The starting design is an 81-residue helical minibinder against a YecA family protein from Legionellaceae. The calculation cannot place it on the target with confidence, so at the outset it has no contacts that can be trusted. All structures and effects described here are predictions rather than measurements, and real binding may differ.

Target sequence: MSLDNDSLHLPKYDDFVQSISVLALTMSGSELHGIMCGYLCAGADSQGEAYIRALLNNKKDEQSRNALLSMFSVFSISQQQMNNFDFEFEMLLPDDDESLVTRAQAFSEWCEGFTQGLTIAGVGMEQFYEEESQDALQHLMEFAELDCESLEVGEEDERALMEVSEYTRMAVLRLHSDLVLHERELGDSGTTH

Starting binder sequence: SMLEYGKNALKNPSNFNFENLVLFLIEMLQMAIDDDSGEFSEDQIERLIKIRDKLKEVLKSGSLEDLKEAIRMFIKILEEN

Modelled complex:
Amino acid sequence: MSLDNDSLHLPKYDDFVQSISVLALTMSGSELHGIMCGYLCAGADSQGEAYIRALLNNKKDEQSRNALLSMFSVFSISQQQMNNFDFEFEMLLPDDDESLVTRAQAFSEWCEGFTQGLTIAGVGMEQFYEEESQDALQHLMEFAELDCESLEVGEEDERALMEVSEYTRMAVLRLHSDLVLHERELGDSGTTH
Amino acid sequence: SMLEYGKNALKNPSNFNFENLVLFLIEMLQMAIDDDSGEFSEDQIERLIKIRDKLKEVLKSGSLEDLKEAIRMFIKILEEN
Repeated sequence: MSLDNDSLHLPKYDDFVQSISVLALTMSGSELHGIMCGYLCAGADSQGEAYIRALLNNKKDEQSRNALLSMFSVFSISQQQMNNFDFEFEMLLPDDDESLVTRAQAFSEWCEGFTQGLTIAGVGMEQFYEEESQDALQHLMEFAELDCESLEVGEEDERALMEVSEYTRMAVLRLHSDLVLHERELGDSGTTH
Repeated sequence: SMLEYGKNALKNPSNFNFENLVLFLIEMLQMAIDDDSGEFSEDQIERLIKIRDKLKEVLKSGSLEDLKEAIRMFIKILEEN
């Protein structure tokens, strides 16, 4: 039960995808979560909330309200996971019992969404001061272009997906930390018009 | 579900940023008020409007007790359906 607060976790992938199915989005659940995390990483929390609301396309019925609740819950959980080191930052990806191709495709879509969210929030390579952050972003951009159809079903490719996924989780936290430090120094009051 | 979300917010209000939770609830209420599908009766819509207006005051006052009362009123309407 999440009420004991020893850990804070995202819902199951399939549960989330089902809860927002009324919206008939053309992006996957992983891509959507990637976009959310791009906004959060950039410190653009209000823009991310506005993005989520816009996906409703002015629908106000019960199913659309439930979809908004689901998206807001995922966004809020990720916000806390990114800003509080007591919680493990998670990417919303298909369950481990799905095929390697399915999971790798979702991972690539997550990375694409993440870099898109950063870009929309006004964050590119130039906003990072540390070389390790610039390298990490470059790797995430490469993962967004991963050719999942050429993957072989086997232990080596399973381990490789696990390793790039863990790398990515840590990379997101590095990028966020870099941006938080620089926001305090340079852009806190002067980045909006 | 929305009912379960509301009950959890009542038990663990420190798990939420106060302002974000209040703004989120105002949005949810506004969507319900504007829904023309007939889900809510005219009496329920009138009560939803009162809750929304109460939450606008909570946003200014910062009163956790008034927030909890507003959530209880909303839960009551949801339970009638």

Each round makes one substitution in the binder and compares the variant with the running best, which is initially the starting design.

## Round 1: N15F

N15F is disfavored by the calculation. It replaces a small polar side chain in a binder loop with an aromatic ring. Neither version has a reliable placement on the target, so contacts cannot explain the result.

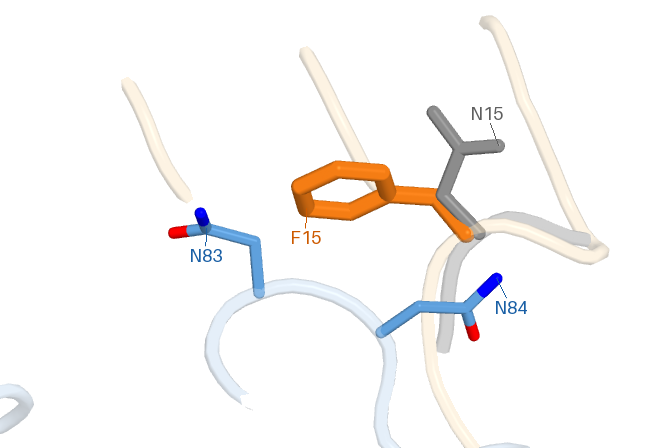
N15F near target Asn83 and Asn84, with the old side chain in gray, the new one in orange and target residues in blue. Each close-up shows one of several predicted models, with close polar atoms joined by dashes; the text counts only contacts that most of the models share.

## Round 2: E39D

E39D is predicted to diminish binding. This binder loop residue keeps its negative charge but loses one methylene group of reach. With the complex still uncertain, the loss cannot be tied to a particular partner.

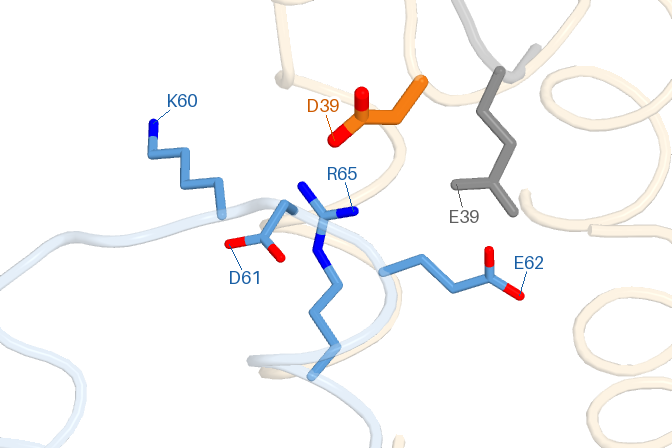
E39D with target Lys60, Asp61, Glu62 and Arg65.

## Round 3: N20H

The calculation disfavors N20H. In the binder's second helix, an amide gives way to a bulkier imidazole ring with different hydrogen-bonding geometry. No dependable interface emerges to show whether either difference matters.

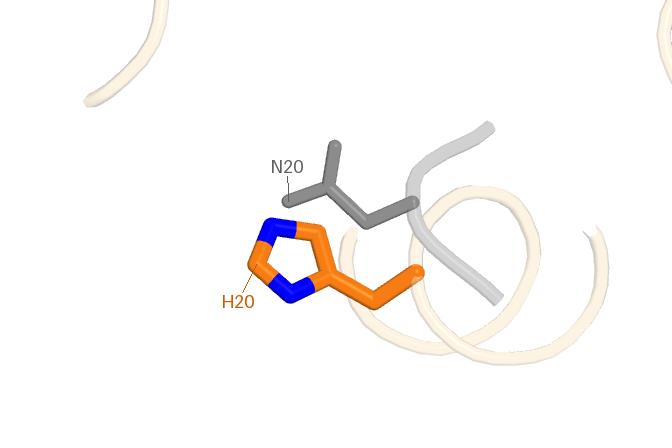
Close-up of N20H, with no target residue near enough to be drawn.

## Round 4: N15T

With N15T, predicted binding diminishes. Threonine keeps this binder loop position small and polar but branches close to the backbone, which could alter the loop's preferred shape. How the binder sits remains unresolved.

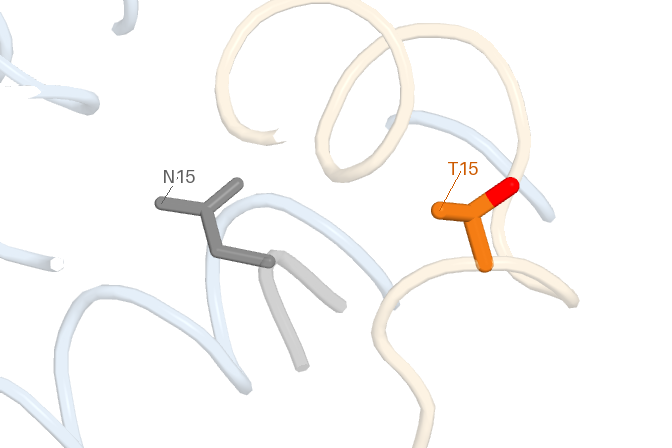
The binder around N15T, with no target residue within drawing range.

## Round 5: A32D

A32D is disfavored by the calculation. It introduces a negative charge late in the binder's second helix. Aspartate supports helices less well than alanine, a possible cost, although there are no trustworthy contacts to interpret.

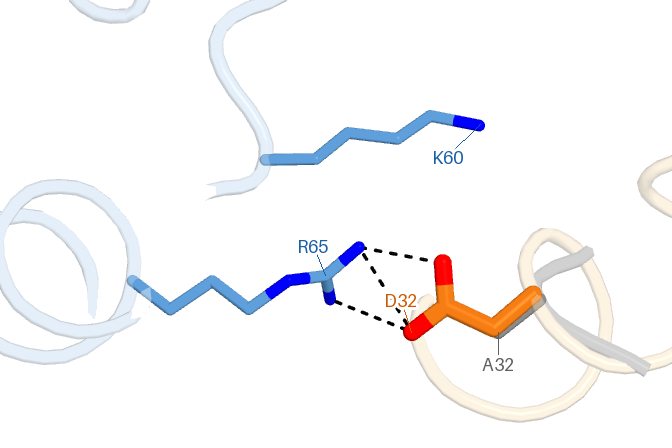
A32D shown with target Lys60 and Arg65.

## Round 6: A32E

A32E is also predicted to diminish binding, and the placement stays uncertain. Glutamate suits a helix better than aspartate, so helix preference alone is an unlikely explanation for both results. Added charge or bulk at binder position 32 may be the shared problem.

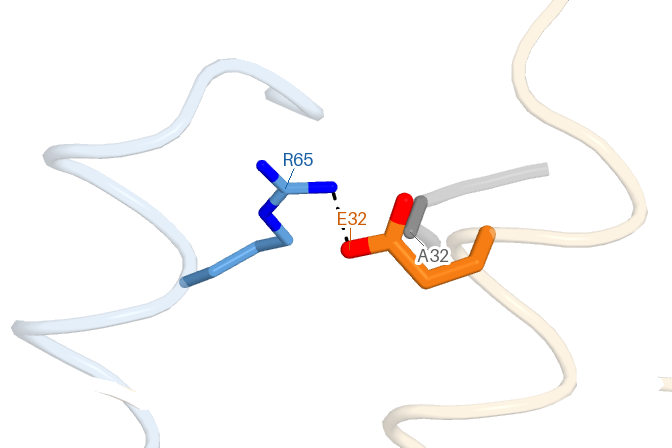
A32E beside target Arg65.

## Round 7: F24T

The calculation disfavors F24T. The binder's second helix trades a large aromatic side chain for a small polar one. That plausibly removes useful hydrophobic surface, but neither complex is defined well enough to confirm it.

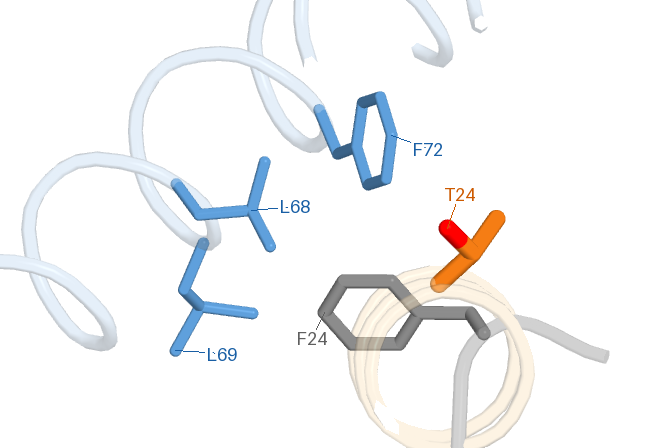
F24T with target Leu68, Leu69 and Phe72.

## Round 8: M28N

Binding is predicted to diminish with M28N. A long, flexible, nonpolar side chain in the binder's second helix becomes a short amide. Lost hydrophobic bulk or a less stable helix could be responsible, though the docking is again unreliable.

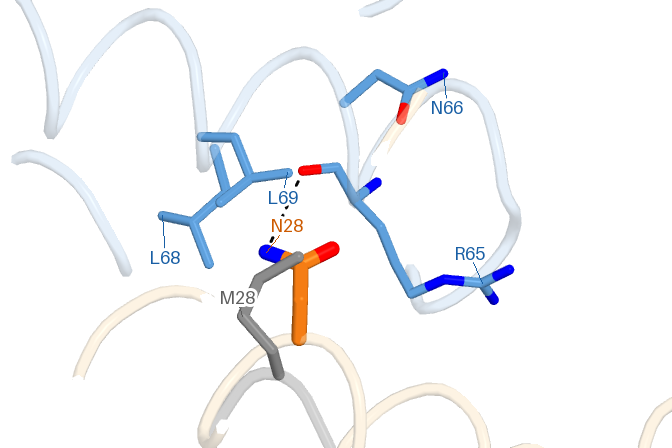
M28N alongside target Arg65, Asn66, Leu68 and Leu69.

## Round 9: N12M

N12M is disfavored by the calculation. Making this binder loop residue longer and more hydrophobic does not settle the binder on the target, and contacts offer no explanation. The starting design remains the running best.

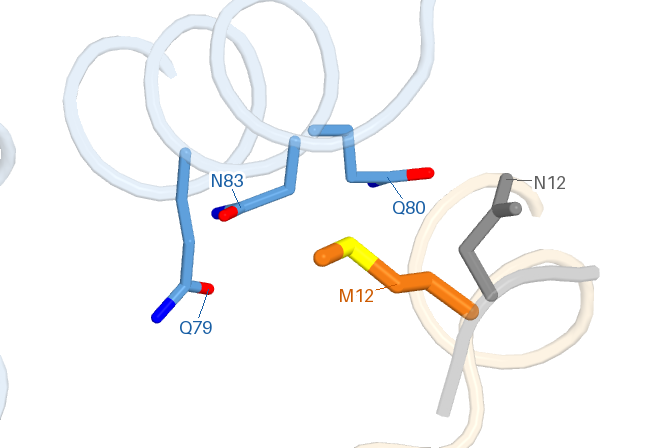
N12M with target Gln79, Gln80 and Asn83.

## Round 10: Y5F

Y5F is predicted to boost binding greatly, and the variant becomes the running best. The binder now adopts a well-defined position, with Phe5 in its first helix resting against target Leu69 and Phe72.

The only chemical change is the removal of tyrosine's hydroxyl. Burying that group is costly without a hydrogen-bond partner, and leucine and phenylalanine side chains offer none. A reasonable inference is that the ring suits this hydrophobic patch while the hydroxyl does not.

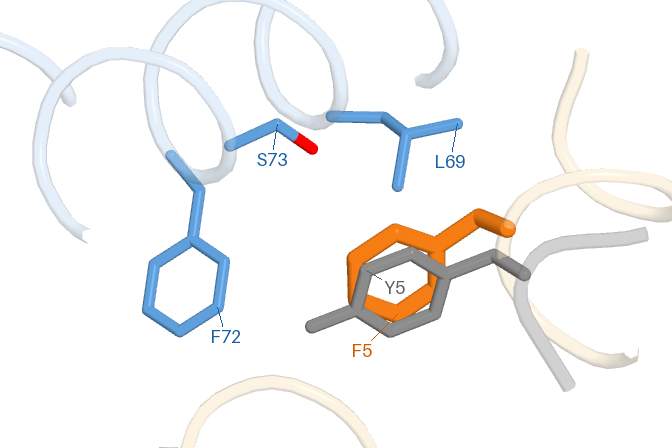
Y5F with target Leu69, Phe72 and Ser73.

## Round 11: D35W

The calculation strongly disfavors D35W. In the running best, binder loop residue Asp35 lies against target Lys60 and forms a salt bridge with target Arg65. Tryptophan removes the charge and brings a large ring to this basic patch, and the binder can no longer be placed reliably. Lost attraction, crowding or both may be responsible, and Asp35 is kept.

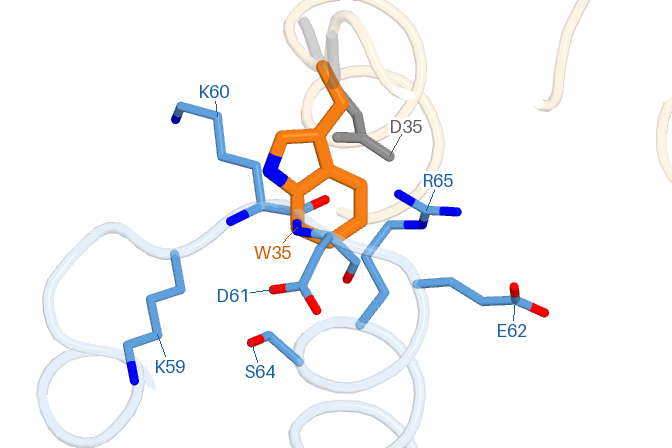
D35W among target Lys59, Lys60, Asp61, Glu62, Ser64 and Arg65.

## Round 12: E27A

E27A is predicted to diminish binding sharply. Glu27, in the binder's second helix, lies along target Arg53 and forms a salt bridge with it. Alanine has neither the length nor the charge to do the same, and the complex becomes uncertain again. The pairing probably helps orient the helix, and Glu27 stays.

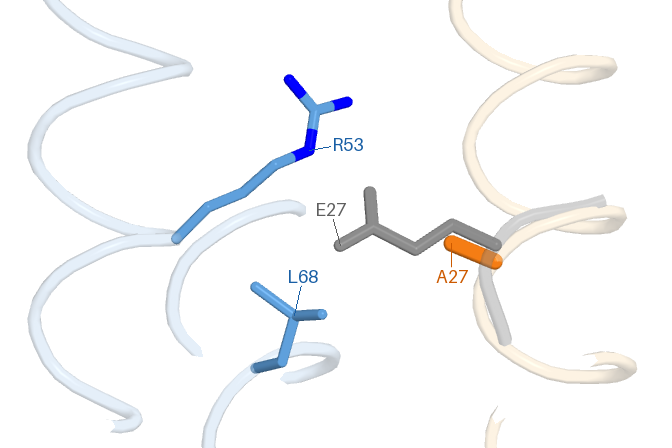
E27A with target Arg53 and Leu68.

## Round 13: N15F

Made alongside Phe5, N15F is favored by the calculation and is carried forward. Binder Asn15 only grazes target Gln80, whereas Phe15 packs against target Leu3 and Gln80 and makes a backbone hydrogen bond to Gln80. Binder Asn20 also gains packing against target Glu49.

The same substitution is disfavored in round 1, and the two backgrounds differ only by Y5F. The larger loop residue seems to help only once the rest of the binder is seated.

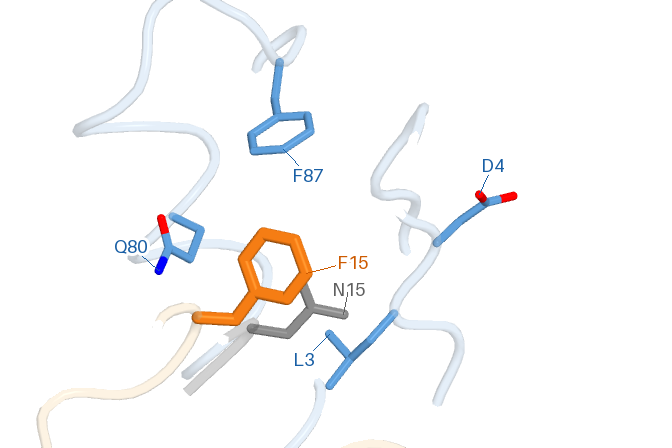
N15F with target Leu3, Asp4, Gln80 and Phe87.

## Round 14: N20D

Predicted binding diminishes steeply with N20D. Binder Asn20 touches target Glu49 and hydrogen-bonds to it, while the variant has no dependable placement. Aspartate is almost the same shape, but it lacks the amide's hydrogen-bond donor and would put one negative charge beside another. That mismatch is the likely cause, and Asn20 is retained.

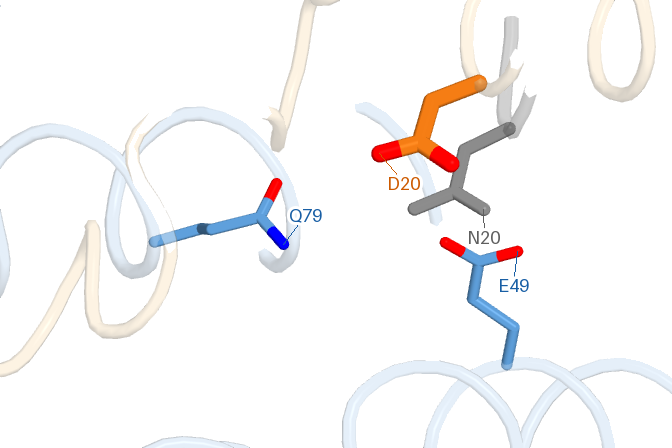
N20D shown with target Glu49 and Gln79.

## Round 15: M28Y

M28Y is strongly favored by the calculation and joins Y5F+N15F in the running best. Binder Met28 contacts target Arg65 and Leu68, whereas Tyr28 rests against Arg65 alone, so its own contacts do not readily explain so large a gain.

The interface also adjusts elsewhere. Binder Glu27 now reaches target Leu68. Binder Asn20 exchanges its hydrogen bond to target Glu49 for one to the backbone of target Asp45, and gains contact with target Phe72. Aromatic rings often pair well with arginine, and tyrosine may seat the whole second helix better.

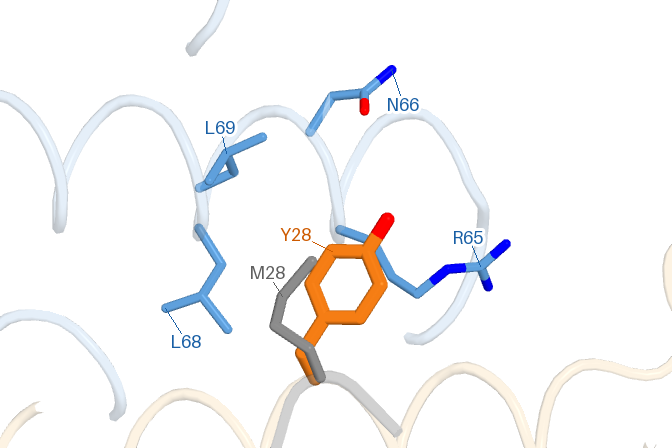
M28Y with target Arg65, Asn66, Leu68 and Leu69.

## Round 16: F40R

F40R is predicted to diminish binding. Binder loop residue Phe40 only brushes target Arg65, but Arg40 brings a second positive charge close to it, making repulsion a plausible cause. Binder Asp35 gains packing against Arg65, while binder Asn20 loses its hydrogen bond to the backbone of target Asp45. The running best is unchanged.

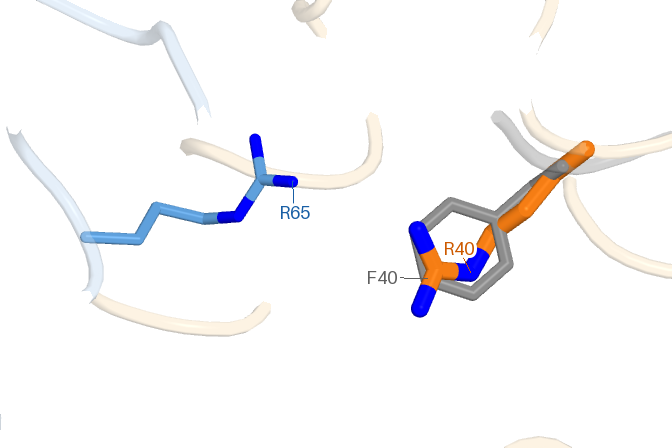
F40R beside target Arg65.

## Round 17: M2V

The calculation heavily disfavors M2V, so Met2 is kept. From the binder's first helix, methionine packs against target Leu69, which the shorter valine scarcely reaches. More distant interactions disappear too: the hydrogen bond from binder Asn20 to target Asp45, the packing of binder Glu27 against target Leu68, and the salt bridge between binder Asp34 and target Lys60. Methionine's reach may therefore help hold the wider interface in register.

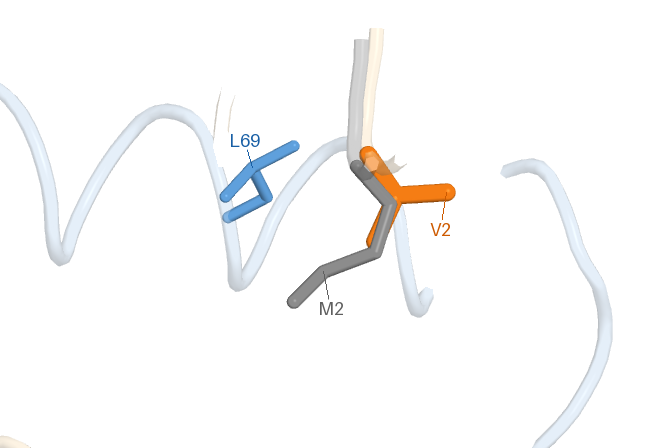
M2V next to target Leu69.

## Round 18: F5V

F5V is predicted to diminish binding severely and is not kept. Binder Phe5 sits against target Leu69 and Phe72, whereas Val5 meets target Pro11, Asp15 and Ser70, suggesting that the binder has shifted. Binder Phe15 loses target Ser76 and gains target Phe87, and binder Asn20 loses its interactions with target Asp45 and Phe72. Valine is hydrophobic but apparently too small to anchor the first helix as the ring does.

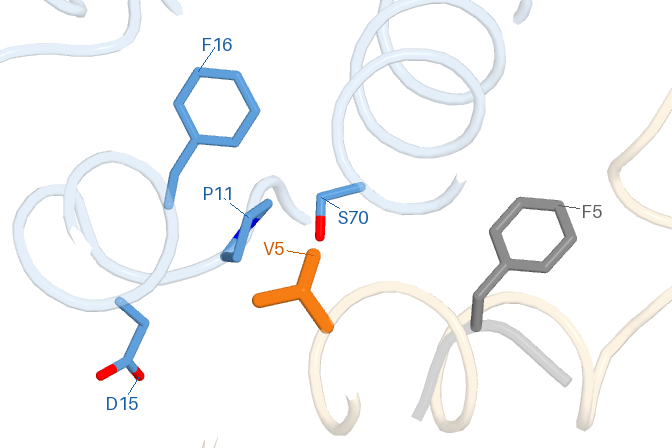
F5V with target Pro11, Asp15, Phe16 and Ser70.

## The best design and what the target favors

The overall best design is Y5F+N15F+M28Y. The calculation favors it strongly over the start and places it on the target with confidence.

Final binder sequence: SMLEFGKNALKNPSFFNFENLVLFLIEYLQMAIDDDSGEFSEDQIERLIKIRDKLKEVLKSGSLEDLKEAIRMFIKILEEN

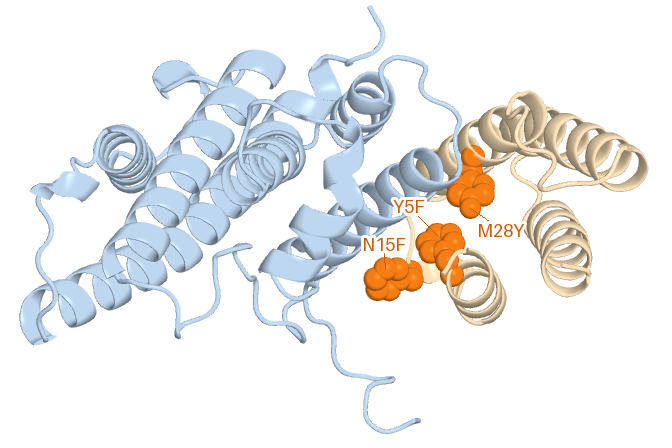
The whole final complex, with the target in pale blue, the binder in pale orange and the side chains that differ from the start as orange spheres.

The predictions favor a binder that covers the target's helical patch of Leu68, Leu69 and Phe72 with large nonpolar side chains. Binder Met2, Phe5, Phe16, Leu21 and Phe24 do this. Position 5 is especially selective, with phenylalanine far ahead of both tyrosine and valine, and position 2 prefers methionine's length. At the edge of the site, binder Phe15 contacts target Leu8, Ser76 and Gln80 in the final model, although its predicted benefit appears only with Phe5 present.

Around the target's basic residues, the predictions favor acidic partners together with close packing. Binder Asp34 forms a salt bridge with target Lys60, and binder Asp35 and Glu39 pair with target Arg65, although Glu39 also lies near the like charge of target Glu62. Binder Tyr28, Met31 and Ala32 pack around Arg65, with an aromatic ring preferred at position 28. Binder Glu27 lies against target Arg53 and Leu68, though its earlier salt bridge is not seen in the final model. Near target Asp45 and Glu49, the preferred partner is a neutral amide, binder Asn20.

The predictions argue against shrinking the binder's hydrophobic residues at positions 2 and 5, removing its acids at 27 and 35, or creating like-charge pairs at 20 and 40. Small polar residues at 24 and 28, acids at 32 and a shorter acid at 39 are also disfavored, but those comparisons come from designs whose placement is uncertain.